Redesigning a minibinder against an archaeal G domain

The target was a CP-type G domain-containing protein from Candidatus Pacearchaeota.

Target sequence: MTPYWKLIEQIISESDIILEVVDARMPELSRNEELERIMKRKNKALIIILNKSDLINANMLRRTFNKLKKECEVFSVSTTEKLGTRRLREYLIRLSKKQNIKIGVLGYPNTGKSSIINSLVLRKKAPISSKAGTTHGIQWVKSSNLEVVDSPGVIPIGQDDEIRLSLIGSKNPEKIKNLELVAYKIINLFPSKNKILENYKIKEKTEDNEEIIRLIGIKKGFIKKHGEVEENRVAMQVIRDWQRGNLRL

Starting binder sequence: MTLLEELKEKYGAELQYNENEEAFNLIYEKGGWLIPSSVFAETEEEAEKEAEKIAETMLALIKWVQSQ

Predicted complex (target, then binder):
């Protein structure tokens, strides 16, 4: 049986182009360093796909795009809003020059990796019976001259990984041990902490994390019998809203 | 029992729809490890049929993790 990395290395070796799908709101936290080291060792071309680009303001998106463009080719898309995915598909088809081309897709869970695959193979425009192959238990799908291979993940989860995986959406909020710490990390991703209050339609302004949690709790009605805010309940709701794409930077 | 049934019952793997991925995921999370695999289907019934195709690989990955 092939060890995990040998399987991933085989997928990378067989692919003509590798797409790494990341969350545009936090690209560095959603990149996988180990997979990128393997790609560099094998001299593979990387394209960073900034997915969820509709959830970040235009200035922040532009700065992120320009920074990453210095390292590799970059595309910004939103699979849920159907933005940029047609252009990405057309670009990849043109690279193939009428030959079949194998596309490897990498990324953490919840970055929209499967949505990218579906958009490249036009899955939602065709019956679900679109042909998928399985090689060594890995699924790949064909459409036109594109052959798209999804890579499985094996991710160690430690205490340091809890925050990262929670922000990416790979961790169920009910399994998070320090809900307030994760919620504060989310608040700190905003260009101004007041922006998260705007997402909850709260007009008060503050830069104090505890006050922000309290104001959200009041707005959502997360209040104990004697009027205190249920802070852990608020933190869990903020995390869920973040993971579901309901919070815009 | 099928391999997918063994994964669910013996190993605690879960097959759940993931809105951010617009696909189902077959996920194992235990002992400080997360093993996710995508399952492309529109219904839960179809997802179970598709997940069976990757069940052998998922089990092999779980056993590899347990040996670490």
């Amino acid at each position: 049986m092939t060890p995990y990395w040998k399987l991933i290395e085989q997928i990378i070796s067989e692919s003509d182009i590798i797409l790494e799908v990341v969350d545009a709101r936090m690209p560095e936290l959603s990149r996988n360093e180990e997979l990128e080291r393997i790609m560099k060792r094998k001299n593979k071309a990387l394209i960073i796909i900034l997915n969820k680009s509709d959830l970040i303001n235009a200035n922040m998106l532009r700065r992120t795009f320009n920074k990453l463009k210095k390292e590799c080719e970059v595309f910004s898309v939103s699979t849920t809003e159907k933005l940029g995915t047609r252009r990405l598909r057309e670009y990849l088809i043109r690279l193939s020059k009428k030959q079949n081309i194998k596309i490897g897709v990498l990324g953490y869970p919840n970055t929209g990796k499967s949505s990218i695959i579906n958009s490249l193979v036009l899955r939602k425009k065709a019956p679900i019976s679109s042909k998928a192959g399985t090689t060594h238990g890995i699924q790949w799908v064909k459409s036109s001259n594109l052959e798209v291979v999804d890579s499985p993940g094996v991710i160690p989860i430690g205490q340091d990984d809890e925050i990262r995986l929670s922000l990416i959406g790979s961790k169920n909020p009910e399994k998070i041990k320090n809900l307030e710490l994760v919620a504060y990390k989310i608040i700190n991703l905003f260009p101004s902490k007041n922006k998260i209050l705007e997402n909850y339609k709260i007009k008060e302004k503050t830069e104090d994390n505890e006050e922000i949690i309290r104001l959200i709790g009041i707005k959502k009605g997360f209040i104990k019998k004697h009027g205190e805010v249920e802070e852990n309940r608020v933190a869990m709701q903020v995390i869920r809203d973040w993971q579901r794409g309901n919070l815009r930077l | 029992m099928t391999l997918l049934e063994e994964l669910k019952e013996k190993y605690g793997a879960e097959l759940q729809y993931n809105e951010n991925e617009e696909a189902f995921n077959l996920i194992y999370e235990k002992g400080g490890w997360l093993i996710p695999s995508s399952v492309f289907a529109e219904t839960e019934e179809e997802a179970e049929k598709e997940a069976e195709k990757i069940a052998e690989t998922m089990l092999a990955l779980i056993k590899w993790v347990q040996s670490q």

All structures and effects on binding described here were computed, not measured.

The first mutant combined the binder changes Glu22Thr, Gly32Val and Ser38Lys. It ranked far lower than the starting design, which remained the baseline, the best design so far. Glu22 had formed a salt bridge with target Lys124, Gly32 a backbone hydrogen bond with target Ile157, and Ser38 hydrogen bonds with target Ser114 and Asp150. No reliable complex emerged, perhaps because threonine lacks the charge and the other replacements need more room.

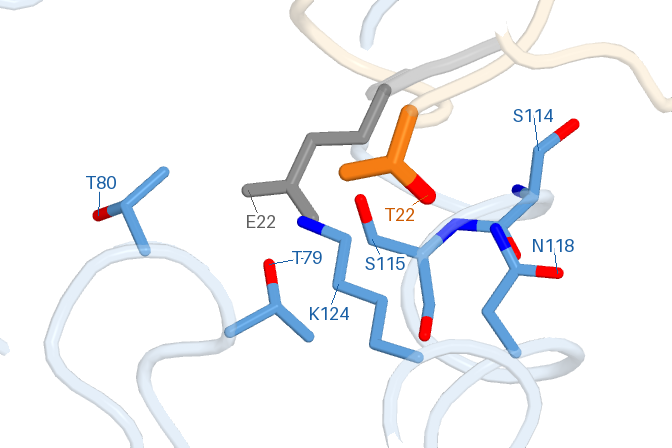
Glu22Thr overlaid on the baseline pose near target Ser115, Asn118 and Lys124, with the old side chain gray, the new one orange and target residues blue. These views use one predicted model apiece and draw its polar contacts as dashes; some don't hold up in repeat predictions, and the text doesn't count them.

Glu22Val, Ala23Gly and Phe40Trp together were predicted to impair binding, and the binder's placement became uncertain. Valine again removed the charge facing target Lys124, while glycine may have loosened the strand. Tryptophan may have been too large where loop residue Phe40 had rested against target Ser114, Ile117 and Asn118.

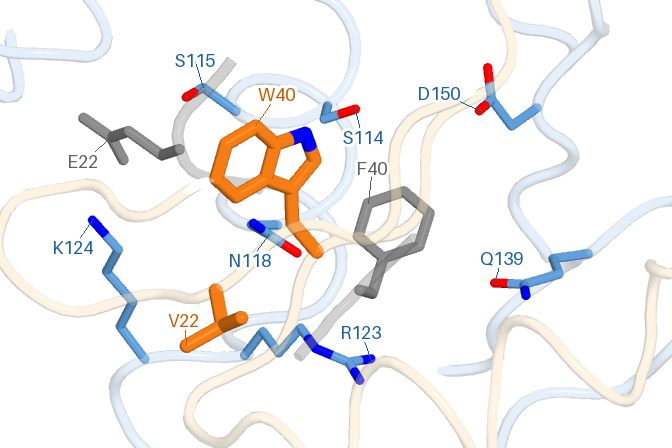
Phe40Trp and Glu22Val overlaid on the baseline pose near target Ser114, Asn118 and Lys124.

A mutant carrying Leu34Ile, Phe40Tyr and Glu46Gln underperformed in silico, with no dependable pose. Leu34 had paired with the backbone of target Ile155 and lain against Ile155 and Ile157. Earlier branching there, or an added hydroxyl at position 40, might have disturbed the fit. Glu46, on a helix, had lacked any lasting target contact.

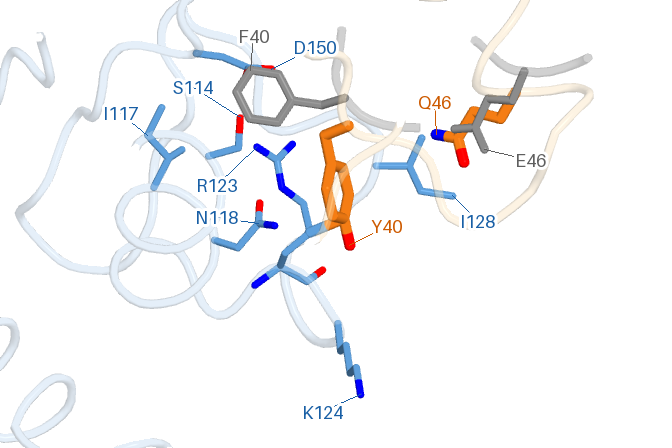
Phe40Tyr and Glu46Gln, shown with target Ile117, Asn118 and Arg123.

The pair Glu21Leu and Glu42Arg was predicted to be very harmful. Glu21 had hydrogen-bonded to the target backbone from Asn110 through Ser114, whereas Glu42 had no stable partner. Leucine's side chain cannot accept hydrogen bonds, a plausible reason why the complex could no longer be modelled with confidence.

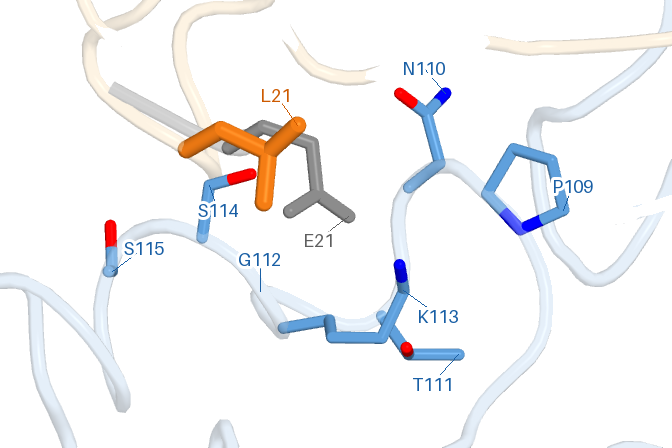
Glu21Leu overlaid on the baseline pose beside target Asn110 through Ser115.

Leu34Val, Ile54Arg and Trp64Tyr jointly ranked much lower and yielded no trustworthy pose. Valine shortened the side chain facing target Ile155 and Ile157, and arginine put a charge where helix residue Ile54 had met target Gln139. Either might have been costly. Trp64 had only grazed the target's N-terminal region and Val154.

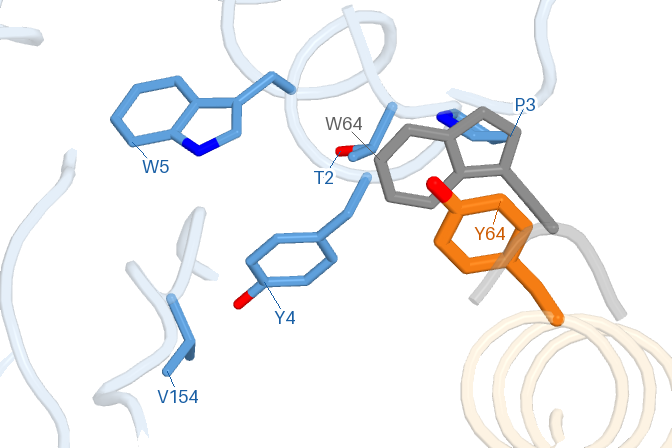
Trp64Tyr near target Pro3, Tyr4, Trp5 and Val154.

Ala23Val with Glu29Arg was predicted to boost binding greatly, and this mutant became the baseline. Valine, well suited to a strand, packed against target Ser114, which alanine had only brushed. Arg29 made lighter contact with target Ile157 than glutamate had. Meanwhile, binder Glu21 left target Asn110 and gained hydrogen bonds with Ser115 and Asn118. Closer seating around target Ser114 may explain the gain, although neither change was tested alone.

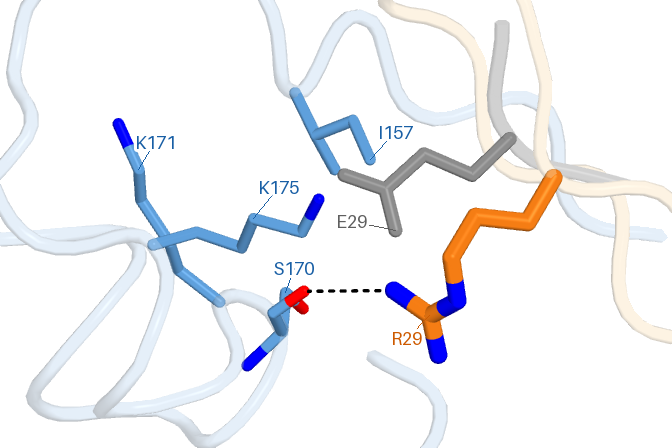
Glu29Arg near target Ile157, Ser170 and Lys175.

Pro36Phe and Ile54Val were predicted to be harmless but offered no clear gain, so neither was kept. Phenylalanine retained proline's contacts with target Pro109 and Gly153 and also reached Ile155, while Val54 still met target Gln139. These positions appeared to tolerate some variation in nonpolar size.

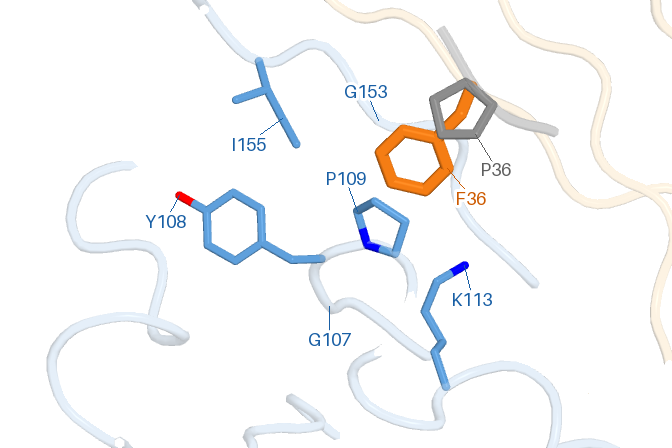
Pro36Phe beside target Pro109, Gly153 and Ile155.

Combining Gly32Met with Leu34Val was predicted to diminish binding sharply, leaving no convincing pose. The backbone of Gly32 had bonded to target Ile157 and Gly158, possibly in a loop shape that favors glycine. Valine also offered less reach than Leu34 toward target Ile155 and Ile157.

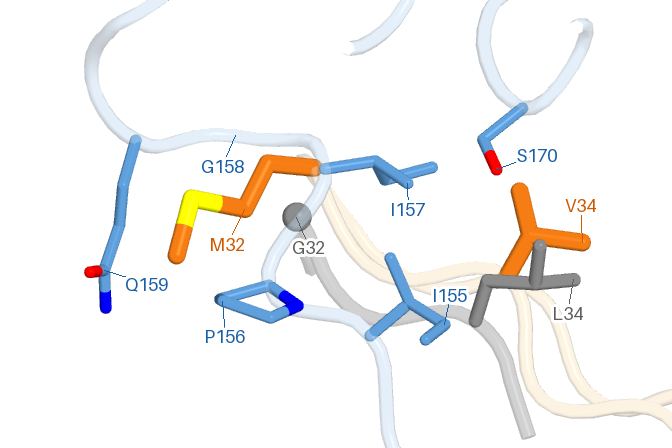
Gly32Met and Leu34Val overlaid on the baseline pose along target Ile155 through Gln159.

The mutant with Glu21Ser, Leu34Phe and Phe40Leu underperformed badly in silico and could not be placed reliably. Serine was probably too short to reproduce the hydrogen bonds from Glu21 to target Ser114 and Ser115. Leucine may have underfilled the space Phe40 now occupied among target Ile117, Ile128, Val141 and Asp150, while a ring at position 34 may have crowded the strand pairing.

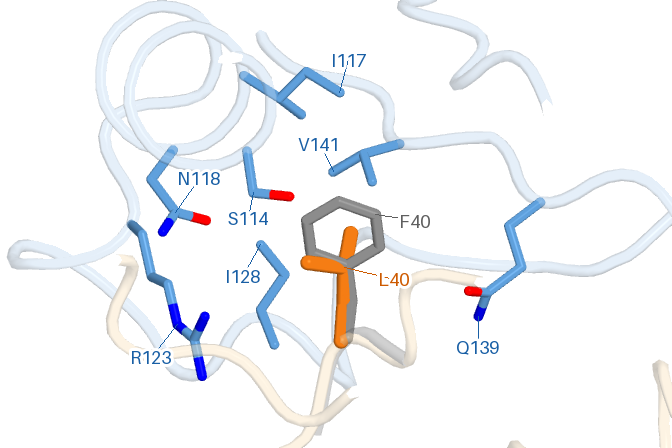
Phe40Leu overlaid on the baseline pose among target Ile117, Ile128 and Val141.

Pro36Val and Glu50Ile were predicted to be helpful, and both entered the baseline. Val36 gave up packing against target Pro109 but kept the backbone bond to Gly153, and valine generally suits a strand better than proline. On the helix, Ile50 settled against target Gln139, which glutamate had scarcely reached. Binder Glu22 also regained its salt bridge with target Lys124. Any of these effects could have contributed.

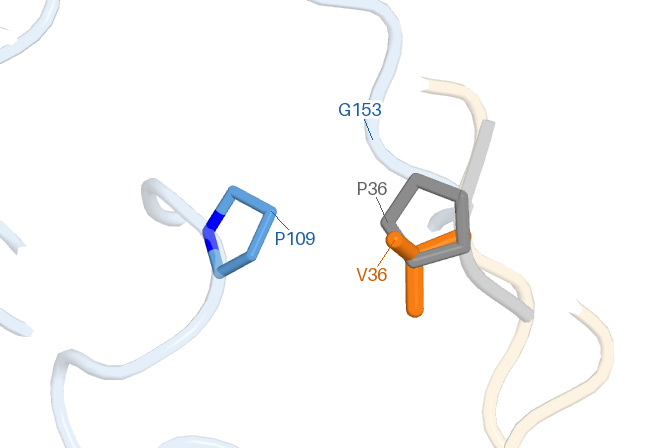
Pro36Val beside target Pro109 and Gly153.

Ser38Phe together with Ala41Ile ranked far below the baseline. Phe38 lay against target Pro152 but gave up serine's hydrogen bonds to target Ser114 and Asp150. Ile41 kept its backbone bond to target Arg123 and added packing there, while binder Glu21, Glu22 and Gly32 lost hydrogen bonds. The new nonpolar contacts apparently could not repay the polar losses.

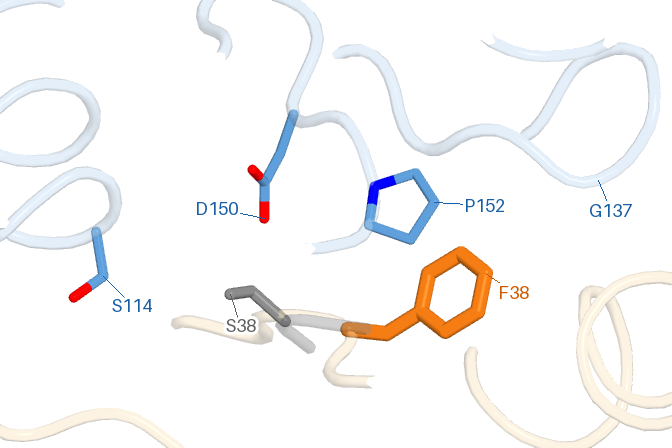
Ser38Phe near target Ser114, Asp150 and Pro152.

Ile35Asp and Glu42Ala were predicted to impair binding severely, and no credible pose was found. Aspartate introduced a charge where Ile35 had covered the hydrophobic target Val154. Glu42 by now formed a salt bridge with target Arg123 and a hydrogen bond to the backbone of Ile128, neither of which alanine's methyl group could supply.

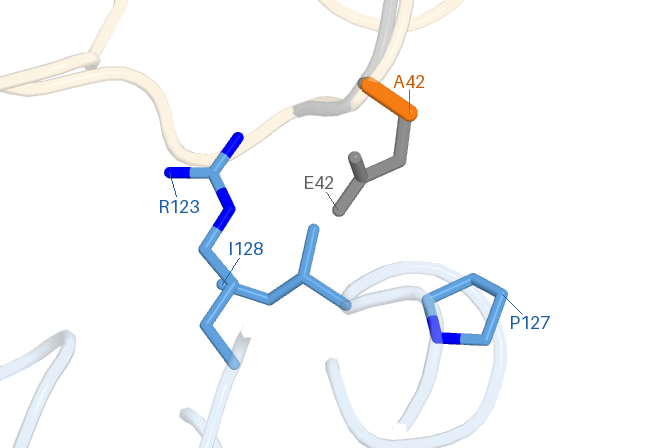
Glu42Ala overlaid on the baseline pose near target Arg123, Pro127 and Ile128.

A mutant bearing Leu34Trp, Val36Met and Glu46Gln ranked lower. Trp34 touched target Ser170 but lost leucine's packing on Ile155 and Ile157 and its backbone bond to Ile155. Met36 added contact with target Pro109, and Gln46 hydrogen-bonded to target Ser129, which glutamate had simply leaned on. Disrupted strand pairing seemed the likeliest cost.

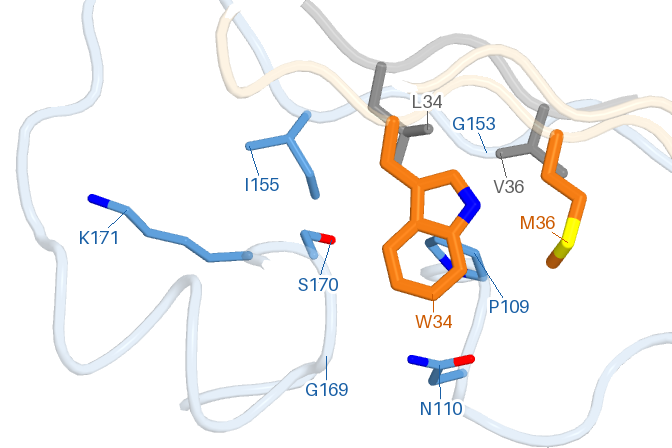
Leu34Trp and Val36Met near target Pro109, Ile155 and Ser170.

Lys53Arg with Leu61Val was predicted to diminish binding. Arginine met target Thr134 as lysine had. Helix residue Leu61 had spanned target Pro3, Tyr4, Pro152 and Val154, but valine reached only Tyr4, suggesting that this patch needed the longer side chain.

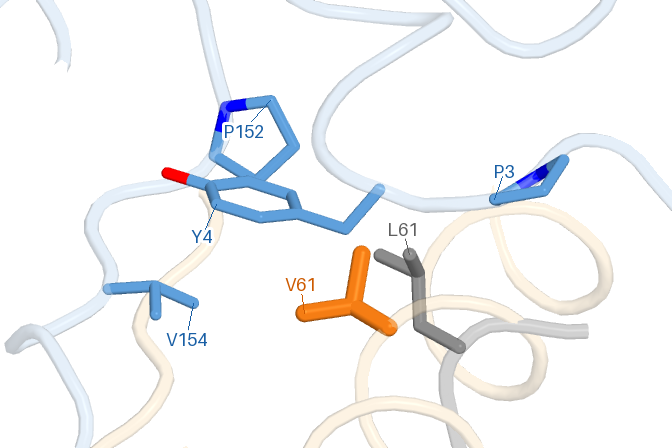
Leu61Val among target Pro3, Tyr4, Pro152 and Val154.

Arg29Glu, Ser37Ile and Ser38Asn outperformed the baseline in silico and were kept. The restored Glu29 retained contact with target Ile157 and formed a salt bridge with Lys175. Ile37 packed against target Pro152, which serine had hardly touched. Asn38 lost serine's hydrogen bond to target Ser114 but both bonded to and packed against Asp150. The gain could not be assigned to a single change.

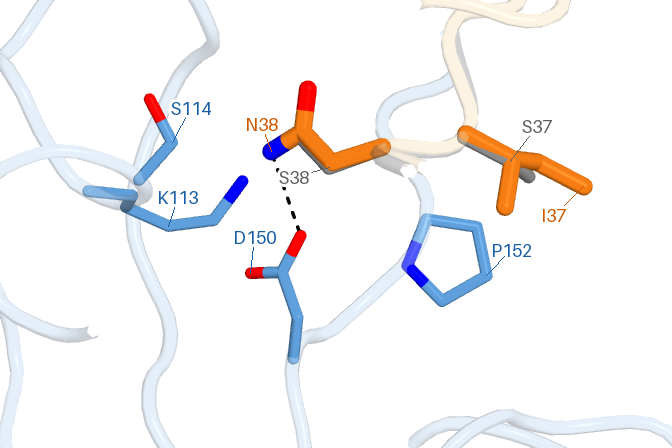
Ser38Asn and Ser37Ile near target Ser114, Asp150 and Pro152.

This mutant was the best overall, ranking far higher than the start with a confidently modelled interface. It carried Ala23Val, Pro36Val, Ser37Ile, Ser38Asn and Glu50Ile.

Final binder sequence: MTLLEELKEKYGAELQYNENEEVFNLIYEKGGWLIVINVFAETEEEAEKIAEKIAETMLALIKWVQSQ

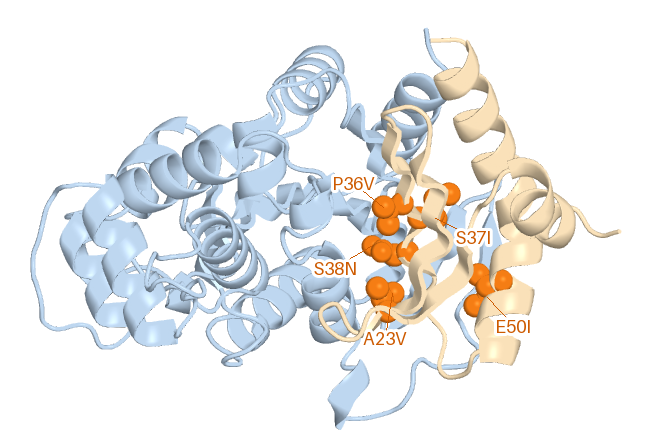
The final complex, with the target pale blue, the binder pale orange and side chains that differ from the start as orange spheres.

For this target, the predictions favored a binder whose Gly32, Leu34 and Val36 made backbone bonds along target Gly153 to Gly158. Hydrophobic Trp33, Leu34, Ile35 and Ile37 covered the target's Pro152 to Ile157 stretch. Binder Phe40 lay among target Ile117, Ile128 and Val141, and Val23 met target Ser114. From the binder's helix, nonpolar Ile50 and Ile54 faced target Gly137 to Gln139, while Leu61 and Trp64 covered target Pro3 and Tyr4.

The favored polar groups were glutamate at binder position 21, facing target Ser114, and a compact hydrogen-bonding residue at 38, facing target Asp150. Glutamates at 22, 29 and 42 complemented target Lys124, Lys175 and Arg123, although position 29 also tolerated arginine. The predictions disfavored mutants that replaced Gly32, Leu34 or Phe40, removed the acid at 21, 22 or 42, shortened Leu61, put charge at 35 or 54, or placed a large residue at 38. Because changes always came in groups, each of these preferences remained an inference.